The target was a DUF551 domain-containing protein from a Magnetococcales bacterium, and the sequence used may represent just one of its domains. The site spanned a helix, the neighbouring strands and adjoining loops, mixing aromatic and aliphatic side chains with polar ones. The binder was a 118-residue nanobody, numbered sequentially along its chain rather than by an antibody scheme. All structures and outcomes here were model-based predictions, and none was tested experimentally.

Target sequence: MTQTEQSFKKKTLSELSKQFESWGFTDIRTPHLPEKHLPTRTVSGFHPDMTFKKHNVLFIVEVVSGGVLENDGNFDKWLVYSDRAKDVKGCFWILVPEGCKVEFVSKINDLYINASVHEL

Starting nanobody: QVKLEESGGGLVQAGGSLRLSCAASGSISSPHLMGWFRQAPGKEREFVADIILEDGFTYYADSVKGRFTIYRDNYKNTVYLQMNSLKPEDTAVYYCNANYLGSTPGYWGQGTQVTVSS

Predicted structure:
């Protein structure tokens, strides 16, 4: 992960963490904010960008700065997160840049990845 | 700009029911989280219930669990609060709240009065 990508995730997840706390989300974990939150638990050796709970339902969250082509190397781990969310009856969210939702939905459907795609 | 239009408040006897609604308009995208807060005279605004619109997951304050139900209209940016077994302590102005990922602050309705008589 590049320094630019690391900086983007840290900034974005810092803002989202505050917003999610105000929404009543609990057990917020992220490896990108170690001074504030515990790291996420691994899923087959991967660390999700963030996890949280709402009413005991687990949400796994990934945050990206680019489109589908820029994220070509991420879809294998997202399939793993999709399978974990299914196994525990939770949800997998992919947070994408404004304007990118349709291309990500199309790509994950082609790969049989179950996730809710939300634009930032 | 986003507008929230609330309706359904009124006067009801204890044990009765009301249904509140809140419609969000003025944005191309749907809100991500919508919910209800209430404020009684001389008290702070308190959380009642919310729902994640895309996923349908709900959450309730302990004081209303089992009596109130929040749900969404699948075809509109509208949420409802079904309030059953109403008590005088439920008397308050009820405010709709809508939130979008990555945007702060959220949006608030003007409020609708619910009055429960004993």
């Amino acid at each position: 992960m590049t320094q630019t990508e690391q900086s983007f995730k840290k900034k974005t997840l810092s803002e989202l963490s505050k917003q999610f706390e105000s929404w009543g989300f609990t057990d917020i974990r992220t490896p990108h904010l170690p001074e504030k939150h515990l790291p996420t638990r691994t899923v087959s050796g991967f660390h999700p960008d963030m996890t949280f709970k709402k009413h005991n339902v687990l949400f796994i969250v990934e945050v990206v700065s680019g489109g589908v082509l820029e994220n070509d190397g991420n879809f294998d781990k997202w399939l793993v997160y999709s399978d974990r969310a299914k196994d525990v009856k939770g949800c997998f969210w992919i947070l994408v840049p404004e304007g990118c939702k349709v291309e990500f939905v199309s790509k994950i459907n082609d790969l049989y990845i179950n996730a809710s795609v939300h634009e930032l | 700009q986003v507008k929230l239009e609330e309706s359904g408040g009124g006067l009801v006897q204890a044990g009765g029911s009301l249904r509140l609604s809140c419609a969000a308009s003025g944005s191309i995208s749907s809100p991500h989280l919508m919910g209800w807060f209430r404020q009684a005279p001389g008290k702070e605004r308190e959380f009642v219930a919310d729902i994640i619109l895309e996923d349908g997951f709900t959450y309730y304050a302990d004081s209303v669990k089992g009596r109130f139900t929040i749900y969404r209209d699948n075809y509109k940016n509208t949420v409802y609060l079904q309030m059953n077994s109403l008590k005088p302590e439920d008397t308050a102005v009820y405010y709709c709240n809508a939130n979008y990922l990555g945007s702060t602050p959220g949006y608030w309705g003007q409020g609708t009065q619910v009055t429960v008589s004993s």

The first variant changed the binder's serine 29 to arginine and isoleucine 52 to leucine, and the predicted binding verdict was favorable. In CDR1, Ser29 had made no steady contact, whereas the longer Arg29 hydrogen-bonded to the backbone of target Glu119. In CDR2, Leu52 kept the isoleucine's packing on target Phe59 and Trp93 but lost Phe25 and Lys54. Neither mutation could be credited alone, and both were carried forward in the new incumbent.

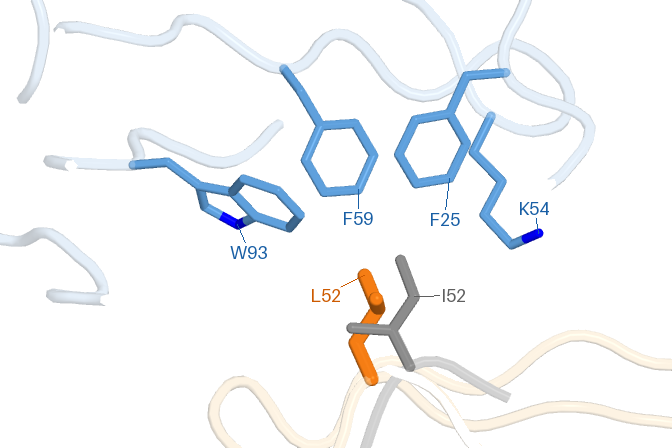
Isoleucine 52 to leucine beside target Phe25, Lys54, Phe59 and Trp93, with the old side chain gray, the new one orange and target residues blue. Throughout, dashed lines are the polar contacts of just the one model drawn; some don't hold up in repeat predictions, and the text doesn't count them.

Following phenylalanine 57 to tryptophan and threonine 104 to tyrosine, predicted binding was essentially unaltered. The larger ring at CDR2 position 57 added target Cys91 to its contacts with Val57 and Phe59, while Tyr104 in CDR3 lay against target Gln19 as threonine had. The extra bulk brought no evident benefit, and the incumbent stayed.

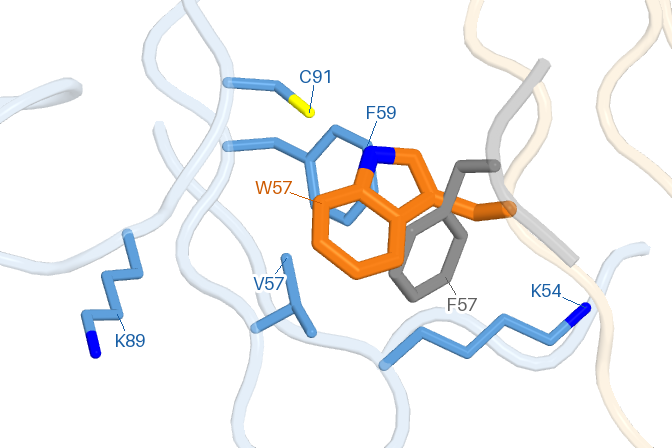
Phenylalanine 57 to tryptophan near target Val57, Phe59 and Cys91.

Relative to the incumbent, leucine 101 to isoleucine gave a better predicted binder. This CDR3 residue retained target Phe20, Trp23 and His118 and now also reached Trp93 and Leu95. Elsewhere, binder Leu52 picked up target Phe25, and binder Tyr59 met target Lys54. Moving the side chain's branch closer to the backbone probably improved its fit in the hydrophobic patch between helix and strands. Ile101 was kept.

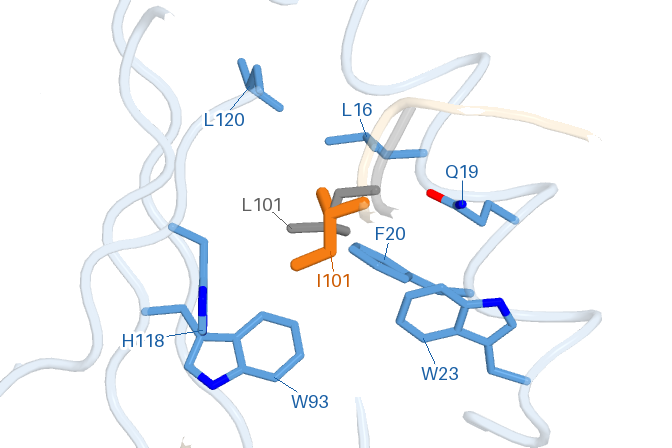
Leucine 101 to isoleucine among target Phe20, Trp23, Trp93 and His118.

For serine 103 to threonine, the computed verdict was neutral. Both residues made a backbone hydrogen bond with target Gln19, which an added methyl group need not disturb. Ser103 remained.

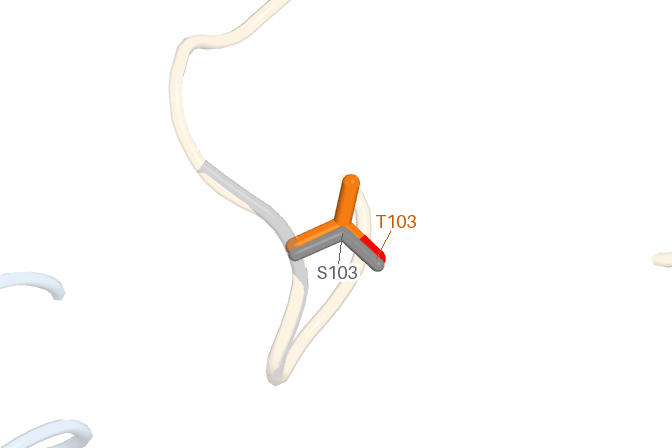
Serine 103 to threonine, with no target residue close enough to be drawn.

After leucine 33 to tyrosine and aspartate 50 to glycine, predicted binding was sharply reduced. Tyr33 in CDR1 still rested on target Trp23, but Gly50 in CDR2 made no steady contact where aspartate had formed a salt bridge with target Lys54. The lost charge pair was a plausible cause, although the bulkier tyrosine could have contributed. Both mutations were dropped.

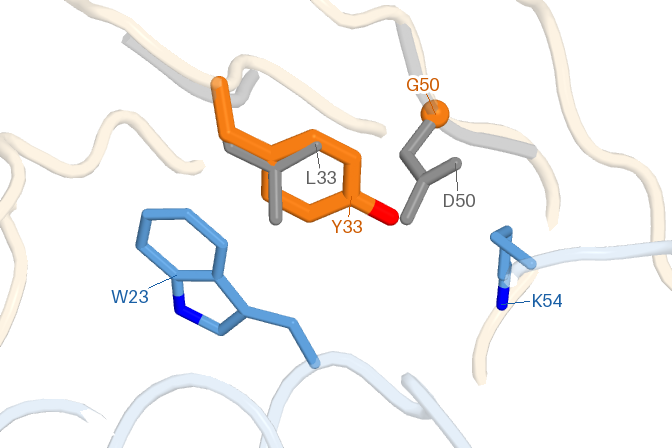
Leucine 33 to tyrosine and aspartate 50 to glycine, with target Trp23 and Lys54.

Leucine 52 to asparagine with tyrosine 100 to leucine made the nanobody a far poorer predicted binder than the incumbent. Leu52 had lain against target Phe25, Phe59 and Trp93, and Tyr100 had made a backbone hydrogen bond with target Gln19. The discarded variant could not be placed reliably on the target, so its contacts were unknown. A polar amide would probably suit that aromatic cluster badly, but the two mutations were not separated.

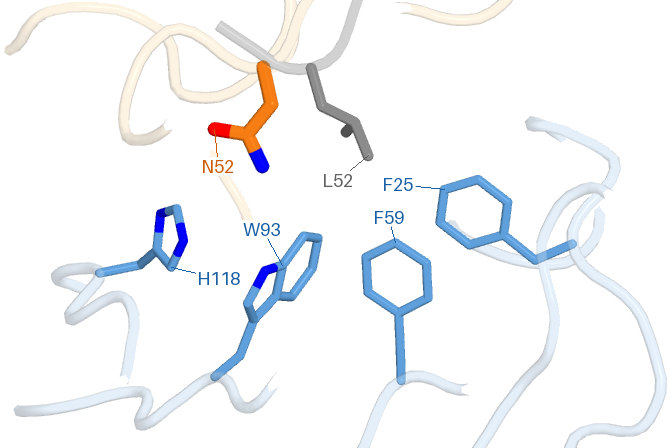
Leucine 52 to asparagine, with target Phe25, Phe59 and Trp93.

Looking at leucine 52 to methionine and glutamate 54 to leucine, the modelled verdict was strongly unfavorable. Met52 kept target Phe25 and Trp93 but exchanged Phe59 for Lys54. Leu54 touched target His118 as glutamate had, though without its charge. These modest contact changes did not explain so large a drop, and the incumbent stood.

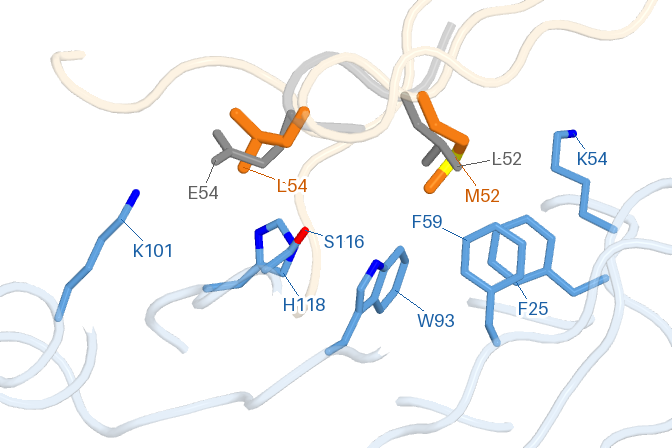
Leucine 52 to methionine and glutamate 54 to leucine, near target Phe25, Phe59, Trp93 and His118.

Following histidine 32 to asparagine and phenylalanine 57 to isoleucine, predicted binding was enhanced. Asn32 in CDR1 stayed against target Trp23 and replaced packing on His118 with a hydrogen bond. Ile57 kept target Val57 but gave up Cys91, while target Lys54 gained contact with binder Leu52 and lost it with Tyr59. The smaller side chains may have let the loops settle better, though their separate effects were unknown. This variant became the incumbent.

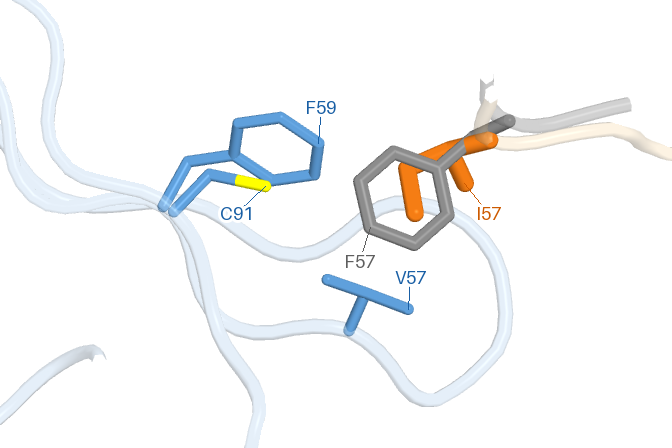
Phenylalanine 57 to isoleucine beside target Val57, Phe59 and Cys91.

Against the incumbent, asparagine 32 to glutamine with leucine 52 to isoleucine produced a roughly equivalent predicted binder. Gln32 packed against target Trp23 and His118 without the hydrogen bond. Ile52 held target Phe25, Lys54 and Phe59, but both it and binder Asp55 lost packing on Trp93. These close substitutions appeared tolerated together, and neither was adopted.

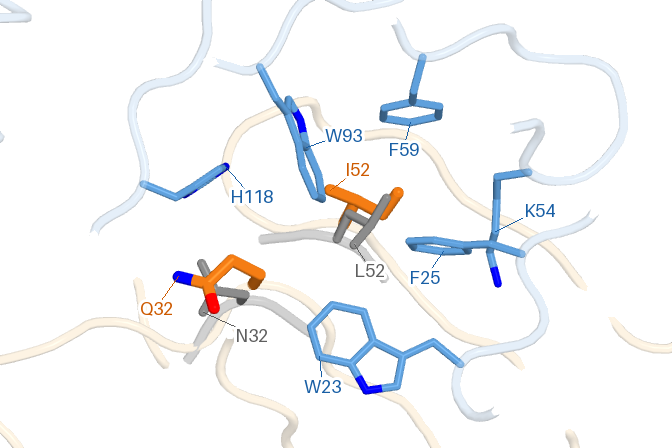
Leucine 52 to isoleucine and asparagine 32 to glutamine, with target Trp23, Phe25, Phe59, Trp93 and His118.

For aspartate 50 to tryptophan and glycine 102 to proline, the predicted verdict was heavily unfavorable. No trustworthy bound arrangement emerged, and the variant was set aside. Tryptophan could not reproduce the salt bridge to target Lys54. Proline, which restricts the backbone and lacks an amide hydrogen, might have disrupted the glycine's backbone hydrogen bond with target Gln19. Either could have been responsible.

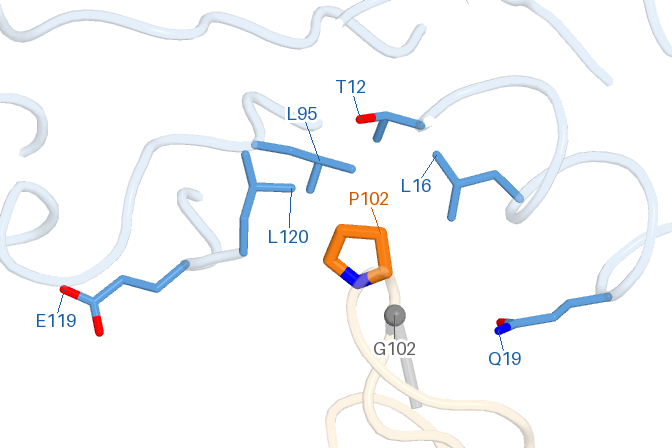
Glycine 102 to proline, with target Leu16, Gln19 and Leu120.

After asparagine 99 to isoleucine, computed binding was greatly reduced. Both side chains at this CDR3 position touched target Trp23, but packing was lost elsewhere, between binder Asn32 and target Trp23, binder Leu52 and target Phe25, and binder Asp55 and target Cys91. Such scattered losses suggested that Asn99 helped position the loops in a way the branched, nonpolar residue could not. Asparagine stayed.

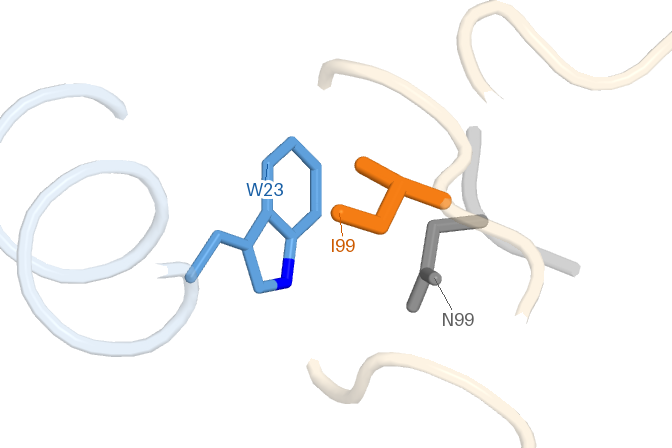
Asparagine 99 to isoleucine beside target Trp23.

Compared with the incumbent, aspartate 55 to arginine gave a poorer predicted binder. Asp55 in CDR2 had packed on target Cys91 and Trp93 and hydrogen-bonded to Trp93 and Ser116. Arg55 kept Cys91 but bonded instead to the backbone of target Lys89 and Gly90. Binder Glu54 formed hydrogen bonds to target Ser116 and His118, yet the new bonds apparently did not make up for those of the short carboxylate. The mutation was rejected.

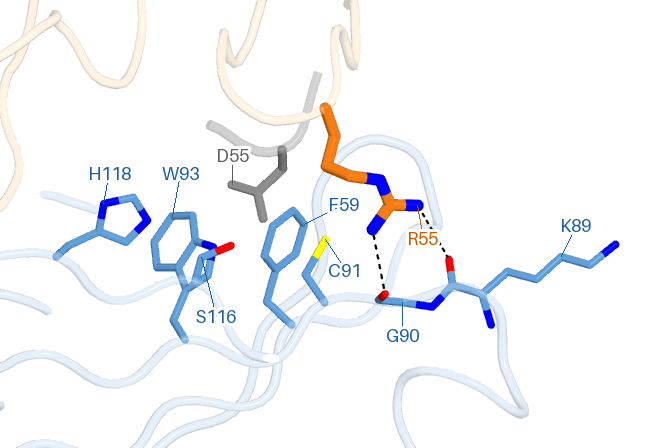
Aspartate 55 to arginine among target Lys89, Gly90, Cys91, Trp93 and Ser116.

Looking at asparagine 32 to arginine and isoleucine 101 to valine, the modelled verdict was markedly unfavorable. Arg32 preserved the contact with target Trp23 and the hydrogen bond to His118. Val101 retained only Trp23, losing target Phe20, Trp93, Leu95 and His118. An underfilled hydrophobic patch seemed the likelier cause, although the arginine's size and charge could not be excluded. Neither mutation was kept.

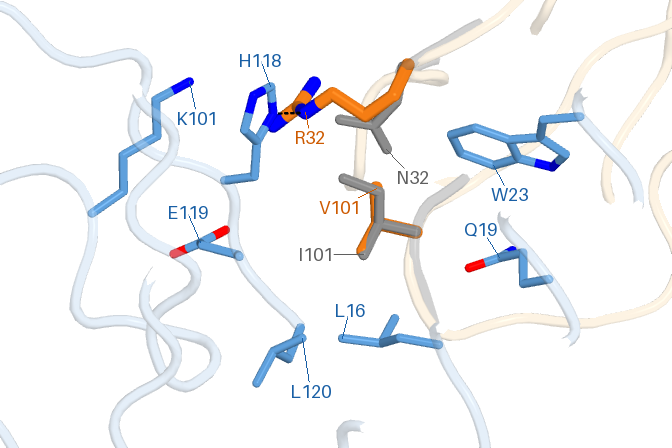
Isoleucine 101 to valine and asparagine 32 to arginine, with target Trp23 and His118.

Following arginine 29 to lysine, predicted binding was about the same. Lysine kept the positive charge but lost the hydrogen bond to the backbone of target Glu119, only grazing that residue and Leu120. The bond therefore seemed to contribute little by itself. Arg29 remained.

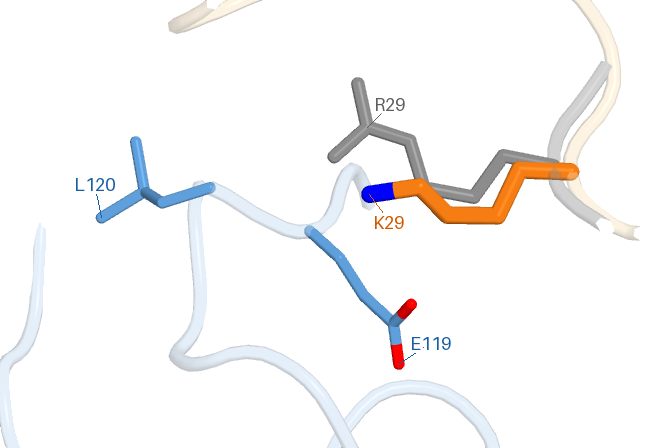
Arginine 29 to lysine near target Glu119 and Leu120.

Relative to the incumbent, asparagine 32 to valine with glutamate 54 to asparagine left a comparable predicted binder. Val32 gave up the hydrogen bond and packed against target Trp23, Trp93 and His118, while Asn54 kept the glutamate's contacts with target Ser116 and His118. Binder Ile101 lost target Trp93 and gained Leu120. Nonpolar packing may have offset the missing bond, and the incumbent was retained.

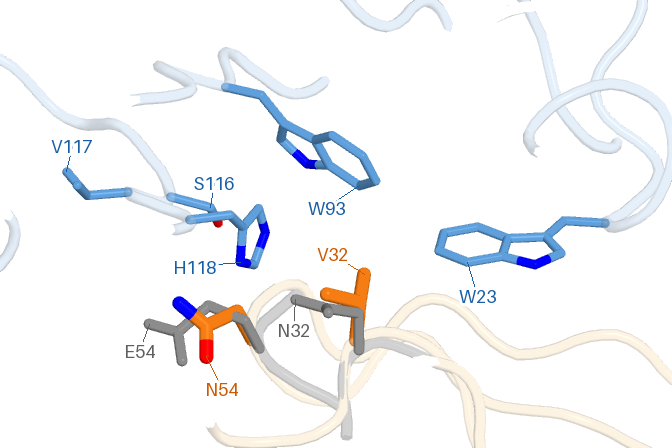
Asparagine 32 to valine and glutamate 54 to asparagine, with target Trp23, Trp93, Ser116 and His118.

For aspartate 50 to histidine and glycine 102 to threonine, the computed verdict was strongly unfavorable. His50 lost the salt bridge to target Lys54 and merely brushed Trp23. Thr102 touched target Leu120 in place of the backbone hydrogen bond with Gln19, and binder Ile57 lost target Val57. With polar links broken in both CDR2 and CDR3, the cost could not be apportioned. The variant was discarded.

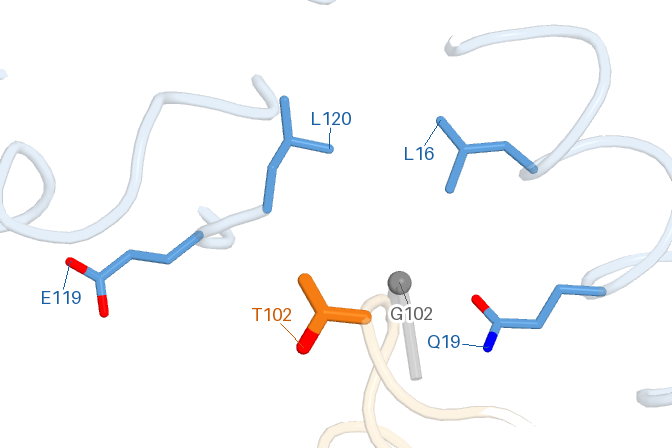
Glycine 102 to threonine near target Leu16, Gln19 and Leu120.

After aspartate 55 to alanine, predicted binding was reduced. Alanine could not hydrogen-bond to target Trp93 or Ser116 and scarcely reached Cys91. Binder Ile57 gained target Phe59, but Ile101 lost target Phe20. Since both alanine and arginine had fared worse here, the aspartate's particular hydrogen bonds probably mattered, and it was retained.

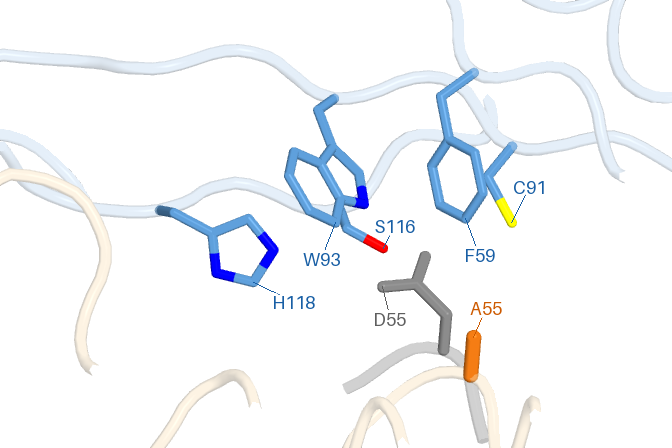
Aspartate 55 to alanine beside target Cys91, Trp93 and Ser116.

Combining aspartate 50 to tyrosine with aspartate 55 to alanine gave a far poorer predicted binder than the incumbent. Tyr50 lay against target Lys54 without a salt bridge, and Ala55 had no steady contact. Binder Asn32, Glu54 and Ile101 also lost packing, on target Trp23, His118 and Phe20 respectively. The drop exceeded that for Ala55 alone, pointing to an added cost at position 50. The incumbent stayed.

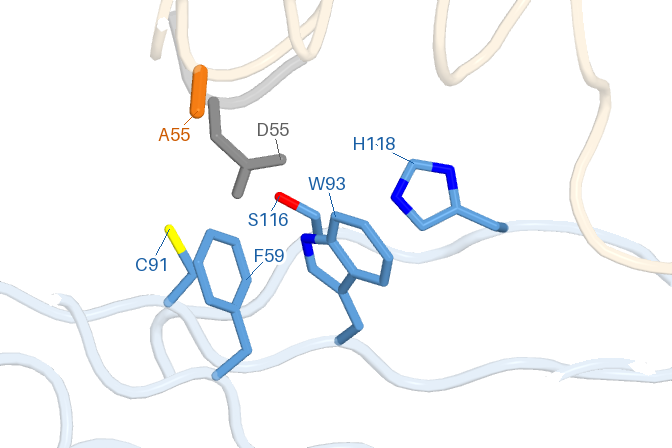
Aspartate 55 to alanine, with target Phe59, Cys91, Trp93 and Ser116.

The best design overall carried serine 29 to arginine, histidine 32 to asparagine, isoleucine 52 to leucine, phenylalanine 57 to isoleucine and leucine 101 to isoleucine. It was predicted to bind far better than the starting nanobody, with a confidently modelled interface.

Final nanobody: QVKLEESGGGLVQAGGSLRLSCAASGSIRSPNLMGWFRQAPGKEREFVADILLEDGITYYADSVKGRFTIYRDNYKNTVYLQMNSLKPEDTAVYYCNANYIGSTPGYWGQGTQVTVSS

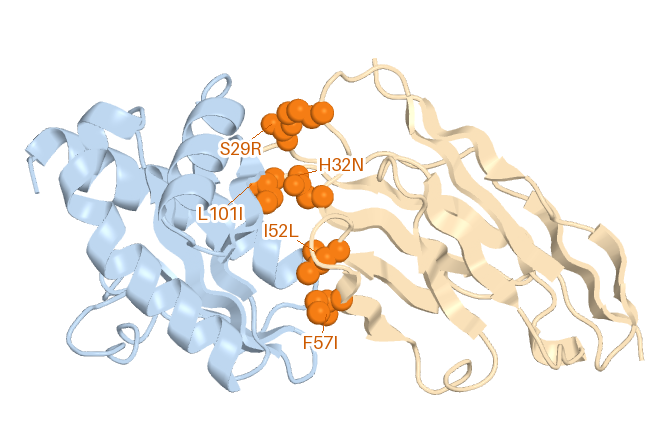
The final complex, with the target pale blue, the binder pale orange and side chains that differ from the start as orange spheres.

Taken together, the predictions favored branched aliphatic side chains against this target's aromatic surface, flanked by well-placed acids. At binder position 101, isoleucine best filled the patch around target Phe20, Trp23, Trp93, Leu95 and His118, and position 52 suited leucine or isoleucine against target Phe25 and Phe59. Binder Asp50 paired with target Lys54, and every variant lacking it fared far worse, although each carried another mutation. Binder Asp55 was preferred for bonding to target Trp93 and Ser116, as was Asn99 beside target Trp23. The CDR3 backbone bonds with target Gln19 appeared worth preserving, with glycine at 102. Binder positions 29, 32, 57, 103 and 104 allowed more freedom, and position 54 accepted asparagine in a paired change.

The predictions argued against replacing either aspartate or putting isoleucine at 99. Less conclusively, because these came in pairs, they disfavored valine at 101, asparagine or methionine at 52, and proline or threonine at 102.